The binder, an antibody Fv, covers a patch made of a helix, two loops and the start of another helix on a heavy-metal-associated domain-containing protein from a Gemmatimonadaceae bacterium. Nothing here is measured: the structures are modelled, and each effect on binding is a judgment drawn from how a structure prediction model rates the interface.

Target sequence: MPRFVTVARIAGMRSVHCTRAVYTALASLEGVATVDVVIGQATIEHDGRATEPAIRGGVELAGYELLETSEERQRTLPLL

Starting Fv: VH: EVQLQQSGTVLARPGTSVKMSCKASGYTFTRRALHWVKQRPGQGLEWIGSIFPGLGLTNYKQKFKGKAKLTAVTSASTAYMEVNSLTNEDSAVYYCTRSSLPTQLDYWGQGTLVTVSA VL: DIQMTQTTSSLSASLGDRVTIGCRASQDIDDELNWYQQKPDGAVRLLIYYADELQSGVPSRFSGSGSGTHFSLTISNLEQEDIGTYFCHQHLELPWTFGSGTKLEIK

Here is the predicted structure of the unmutated complex.
């Protein structure tokens, strides 16, 4: 199902309450399957629609800043 | 330096709409969210909503959904807010503001005064 | 929604006084609270962020304290330029909410 994992580094997260706010913002993005948030970082499994601009928009609207992303395609091959 | 320059005072009649502007400079307009805040005379500050100009993404405080519309023209580094179906309750100063990291609203426009009267 | 309460709507003090303005959150917001000053002409300025961090360019006579649900802003050695209205603001979660403000006048 999800074909991508994106790791996002996020400025401004200082407490566990911040991780919940960031989680809510990212989990609502189109194409997101899972989100795991720790202070300073989110790991997002998605189908390709959670692009860097979409992630940045969600993070920014919640009041945080996206510093960088790195996206990797999962090695699971799709059915032919 | 970050600057937010807002459009001038508006005198409006009930039932009409007003569209106000916030021109940004000193940063990459499409990479940061911009926020709108309402202040009725003699009252406190109320968050209206925010826009991420890069994708035109918005969110709104529930009471302003359908009442306020946030847009942006990225080529002009200008955000807009339209408030429709004006009533006396919409008479207020409206601020645009941008946060510094993290969530510090330290760049504020000068405010746009809207007065709604018959 | 998180409600922010400033029970004192106005106060009057003399030059040189030490004044304290309170703010209470309806639920635990950790240190996710800012203080703003609004001058009589309407200009808004950030004073304190994260409850107790002084914004660059703000005089050291301003200080903030508190965490959780009870917060205060203190102005020591009050000066004429400190006239204005002071607002607290929670930025833990949307919708962001502000206190109703405390207007400070010099008598």

Numbering runs sequentially along each chain, not by an antibody scheme. Binder residues carry HC (heavy chain) or LC (light chain), and unprefixed residues belong to the target.

In the starting design, which is the first baseline, CDR-H1 and CDR-H2 lie along the target helix that includes Pro53 through Leu61. CDR-H3 reaches the loop residues Gly12 and Gly63, while the LC meets Gly12, Arg14, Ser15, His17 and Gly63.

## HC T103G

HC T103G, in CDR-H3, is predicted to be damaging. HC Thr103 packs against Gly63 and shares a backbone-to-backbone hydrogen bond with it; with glycine, the model cannot place the Fv confidently. Glycine could still make that bond, so the likelier cost is lost packing or a floppier loop.

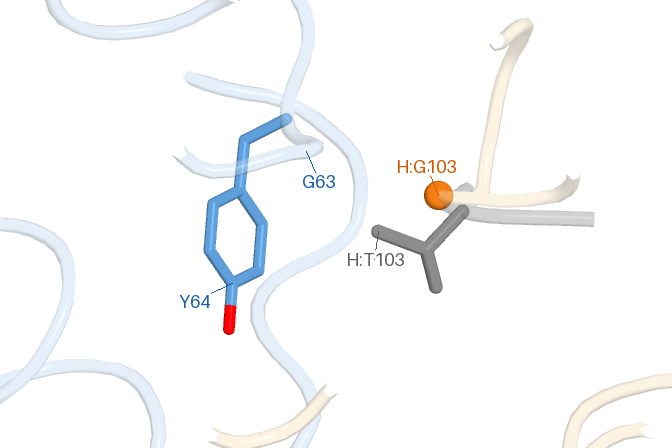
HC T103G beside Gly63 and Tyr64, with the old side chain in gray, the new one in orange and target residues in blue. These views use one predicted model apiece and draw its polar contacts as dashes; the text follows the consensus of the predictions, so the two can differ.

## HC I51Y

HC I51Y ranks far lower than the baseline. HC Ile51 in CDR-H2 only grazes Leu61, and the variant has no reliable pose. This position usually points into the antibody domain, so a bulky tyrosine may distort the loop from behind.

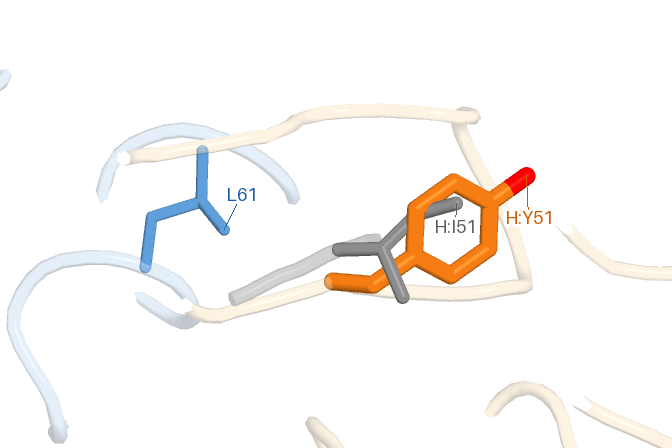
HC I51Y near Leu61, with the variant laid onto the baseline pose.

## HC L55A

HC L55A is expected to help, and becomes the baseline. HC Leu55 in CDR-H2 rests on Pro53 and Ala54, whereas alanine keeps only Pro53. HC Leu57 takes over Ala54, HC Leu101 picks up Ala11, and HC Thr103 gains a hydrogen bond to the Gly63 backbone. HC Arg32 loses its packing on Glu60, though not its salt bridge, and HC Pro102 leaves Gly12. The smaller side chain probably lets the loops settle better against the target.

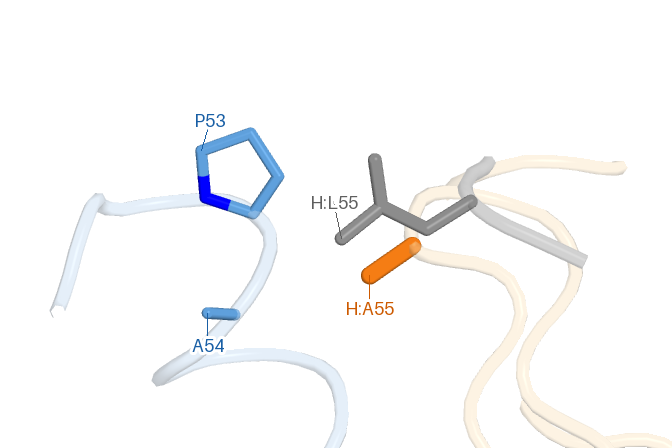
HC L55A beside Pro53 and Ala54.

## HC R32P

The predicted effect of HC R32P is strongly negative. In this baseline, HC Arg32 in CDR-H1 forms salt bridges with both Glu60 and Glu65; with proline, no dependable pose emerges. Proline removes the charge and also constrains the backbone, and this variant cannot separate the two.

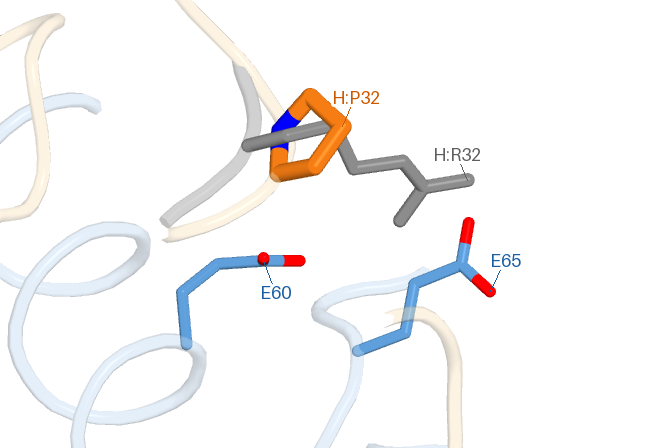
HC R32P near Glu60 and Glu65, with the variant laid onto the baseline pose.

## HC G54L

With HC G54L, the Fv is much less likely to bind, by the model. HC Gly54 just brushes Pro53, and the leucine variant cannot be positioned with confidence. The CDR-H2 turn may need a backbone shape that glycine allows, or there may be no room for a side chain so near the helix.

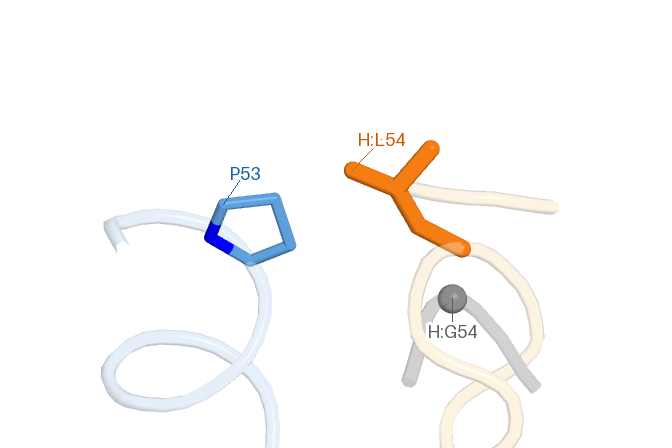
HC G54L beside Pro53.

## HC L101W

HC L101W is predicted to be highly advantageous, and joins HC L55A in the baseline. In CDR-H3, tryptophan touches the same residues as leucine did: Ala11, Gly12, Tyr64 and Glu65. Its broad ring presumably covers that surface more fully, especially where the small Ala11 and Gly12 leave space.

Nearby contacts shift too. HC Gln104 now packs on Gly63 and hydrogen bonds to its backbone, replacing a bond from HC Thr103. HC Ala33 gives up its backbone hydrogen bond to Glu60 and gains packing on Leu61.

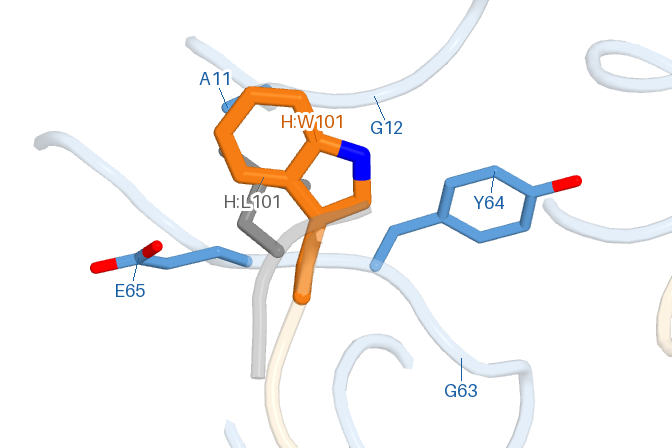
HC L101W among Ala11, Gly12, Gly63, Tyr64 and Glu65.

## HC W101V

HC W101V is expected to hurt badly, so tryptophan stays. Valine retains Ala11 and Glu65 but no longer reaches Gly12 or Tyr64. HC Gln104 loses its hold on Gly63, and HC Ala33 leaves Leu61. Earlier contacts return, with HC Pro102 on Gly12 and backbone hydrogen bonds from HC Ala33 to Glu60 and HC Thr103 to Gly63, but they do not compensate. Taken together, valine, leucine and tryptophan suggest that this site rewards a large hydrophobic surface.

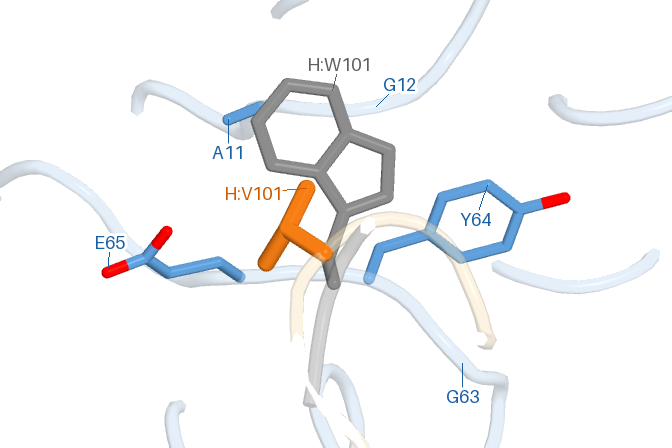
HC W101V among Ala11, Gly12, Gly63, Tyr64 and Glu65.

## HC F52D

HC F52D falls far down the ranking. HC Phe52 in CDR-H2 lies across Arg56, Gly57, Glu60 and Leu61, where the lack of a side chain on Gly57 lets a flat ring approach the helix closely. Aspartate leaves the pose uncertain, probably because it removes that nonpolar face and puts a negative charge near Glu60.

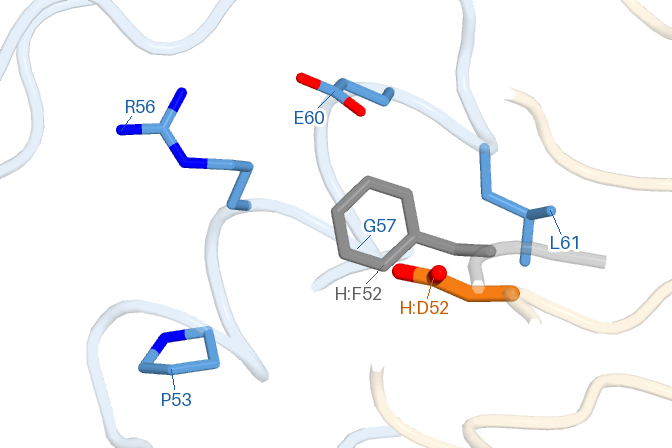
HC F52D against Pro53, Arg56, Gly57, Glu60 and Leu61.

## HC R32S

HC R32S is predicted to be very damaging. Serine hardly reaches Glu60, so the arginine's salt bridges to Glu60 and Glu65 disappear. Across the interface, LC Asp28 loses its packing on His17 and LC Asp30 its hydrogen bond to it. Because serine fares badly without proline's backbone constraint, loss of the long, positive side chain is the simplest explanation for both variants.

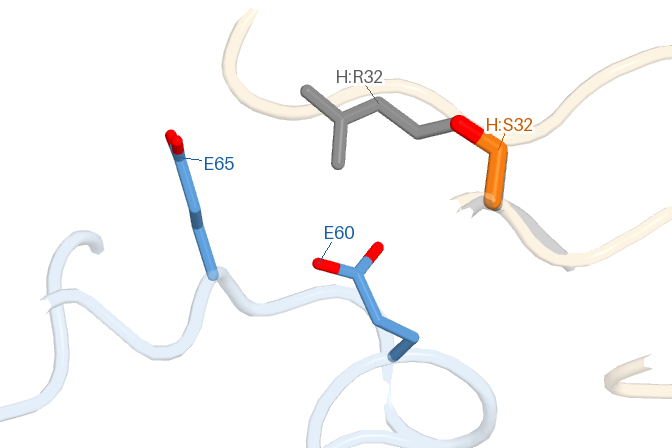
HC R32S near Glu60 and Glu65.

## LC L94R

LC L94R, in CDR-L3, ranks lower than the baseline. Leucine makes only glancing contact with Leu61, and arginine adds a hydrogen bond to that residue's backbone. However, three contacts go: HC Arg32 with Glu65, HC Ala33 with Leu61, and the LC Asp30 hydrogen bond to His17. Fitting a long, charged side chain here may shift the Fv enough to outweigh the new bond.

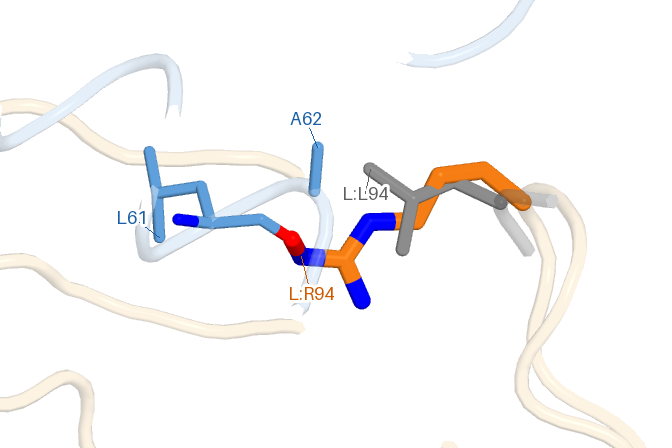
LC L94R beside Leu61 and Ala62.

## HC F52H

By the model, HC F52H makes binding far less likely. Histidine keeps phenylalanine's packing on Gly57, Glu60 and Leu61 and adds a hydrogen bond to Glu60, but it lets go of Arg56. HC Arg32 loses both salt bridges, and HC Ala33 no longer packs on Glu60. The polar ring may draw Glu60 away from the arginine. As with aspartate, a smaller, more polar residue seems a poor substitute on this helix face.

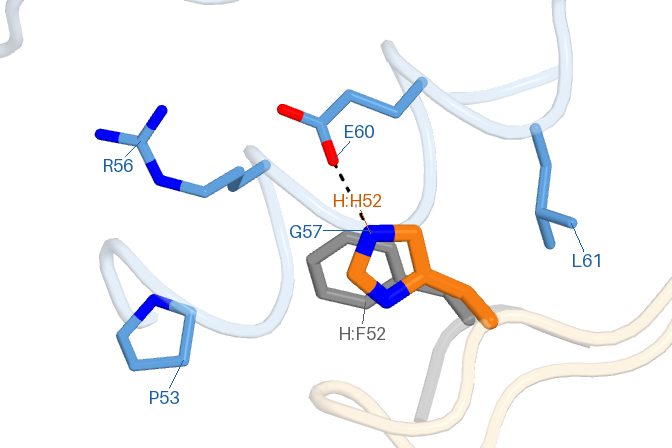
HC F52H against Pro53, Arg56, Gly57, Glu60 and Leu61.

## LC D30Q

For LC D30Q, the predicted effect is negative. LC Asp30 in CDR-L1 hydrogen bonds to Ser15 and His17 and packs against the latter; glutamine keeps only the Ser15 bond. LC Asp28 also comes off His17, and HC Ala33 off Leu61. A short carboxylate appears to suit these neighboring hydrogen-bond donors better than a longer, neutral amide does.

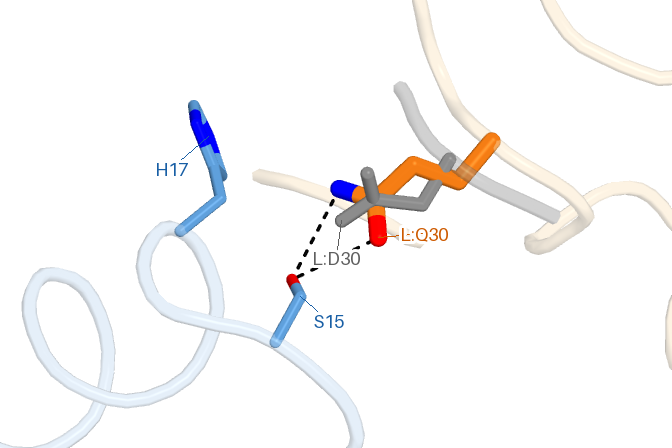
LC D30Q beside Ser15 and His17.

## HC S50G

HC S50G ranks higher and is carried into the baseline. Serine and glycine alike barely meet Leu61 from this CDR-H2 position, and the gains are elsewhere: HC His35 and HC Leu57 now pack on Leu61, and LC Leu92 on Cys18. Removing the side chain plausibly lets Leu61 sit deeper among the loops. HC Leu57 leaves Ala54 and HC Arg32 loses its bridge to Glu65, which suggests that this second salt bridge is dispensable.

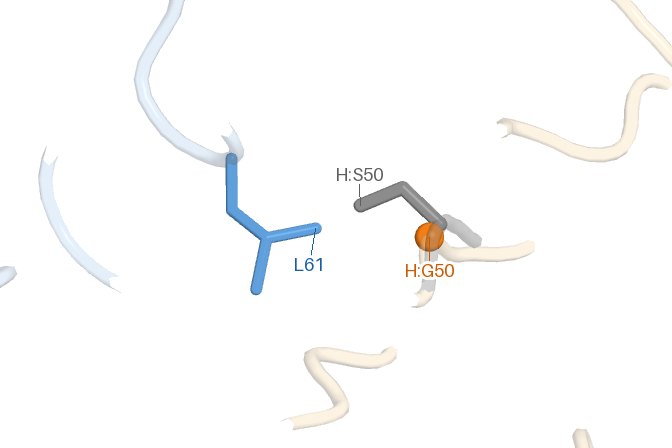
HC S50G near Leu61.

## HC R31K

HC R31K is predicted to be tolerated, with no gain to carry forward. HC Arg31 in CDR-H1 sits close to the like-charged Arg56, while lysine only skims Arg56 and Glu60. The positive charge remains, and neither side chain seems to contribute much.

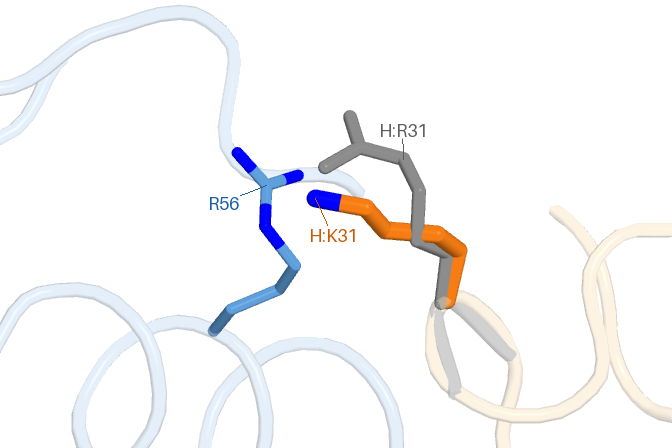
HC R31K near Arg56.

## HC R31D

HC R31D ranks about level with the baseline, which keeps its arginine. Reversing the charge removes the apparent repulsion from Arg56, but aspartate forms no salt bridge and only brushes Glu60. HC Gln104 also loses its packing on Gly63. With arginine, lysine and aspartate all comparable, charge seems to matter little here.

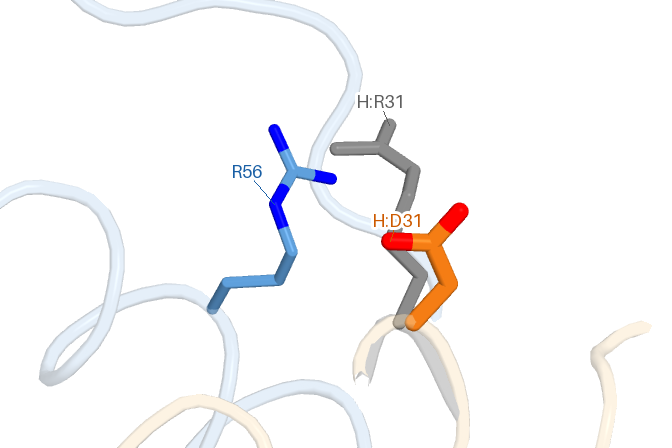
HC R31D near Arg56.

## LC D31S

LC D31S is expected neither to help nor to hurt, and is not kept. LC Asp31 in CDR-L1 forms a salt bridge with Arg14, whereas serine has no consistent target contact. The bridge may be exposed enough that water can replace it at little cost.

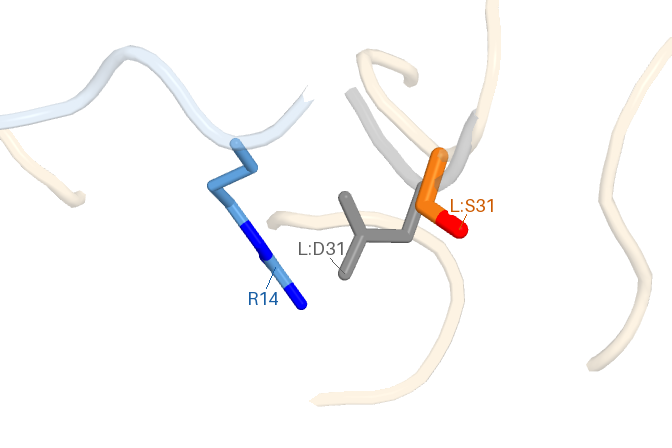
LC D31S near Arg14.

## HC N59H

The predicted effect of HC N59H is neutral, leaving the baseline as it is. Asparagine and histidine both sit at the fringe of Leu61 from CDR-H2, and the ring adds no real contact.

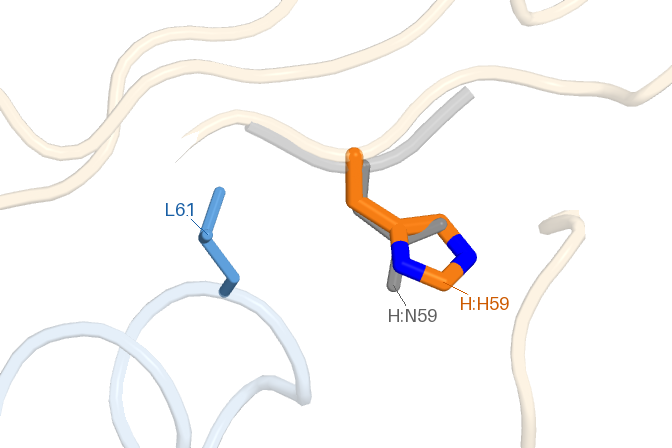
HC N59H near Leu61.

## The resulting design

The best design is HC S50G+L55A+L101W, with the LC unchanged. It ranks far higher than the start, and its interface is modelled with confidence.

Final Fv: VH: EVQLQQSGTVLARPGTSVKMSCKASGYTFTRRALHWVKQRPGQGLEWIGGIFPGAGLTNYKQKFKGKAKLTAVTSASTAYMEVNSLTNEDSAVYYCTRSSWPTQLDYWGQGTLVTVSA VL: DIQMTQTTSSLSASLGDRVTIGCRASQDIDDELNWYQQKPDGAVRLLIYYADELQSGVPSRFSGSGSGTHFSLTISNLEQEDIGTYFCHQHLELPWTFGSGTKLEIK

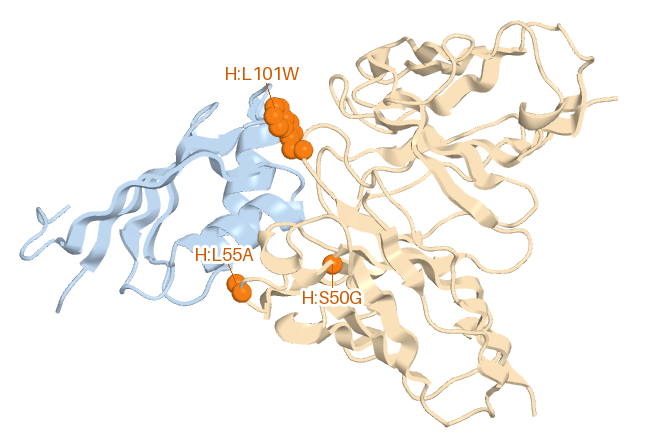
The whole final complex, with the target in pale blue, the binder in pale orange and the side chains that differ from the start as orange spheres.

## What this target wants

The predictions favor two aromatic anchors: a large ring at HC 101 over Ala11, Gly12, Tyr64 and Glu65, and a nonpolar ring at HC 52 against the helix around Gly57. They also favor arginine at HC 32, paired with Glu60, and aspartate at LC 30, beside Ser15 and His17. Around HC Phe52, small residues do best, with glycine at HC 50 and HC 54 and alanine at HC 55, and Leu61 ends up packed by HC Ala33, HC His35, HC Phe52 and HC Leu57.

The model disfavors shrinking either anchor, putting a polar residue at HC 52, removing the charge at HC 32, and adding bulk at HC 51 or HC 54. Glutamine at LC 30, arginine at LC 94 and, in the starting design, glycine at HC 103 also rank lower. HC 31, HC 59 and LC 31 accept the substitutions tried. Across these variants, close nonpolar fit and a few well-placed charges count for more in the predictions than an extra hydrogen bond does.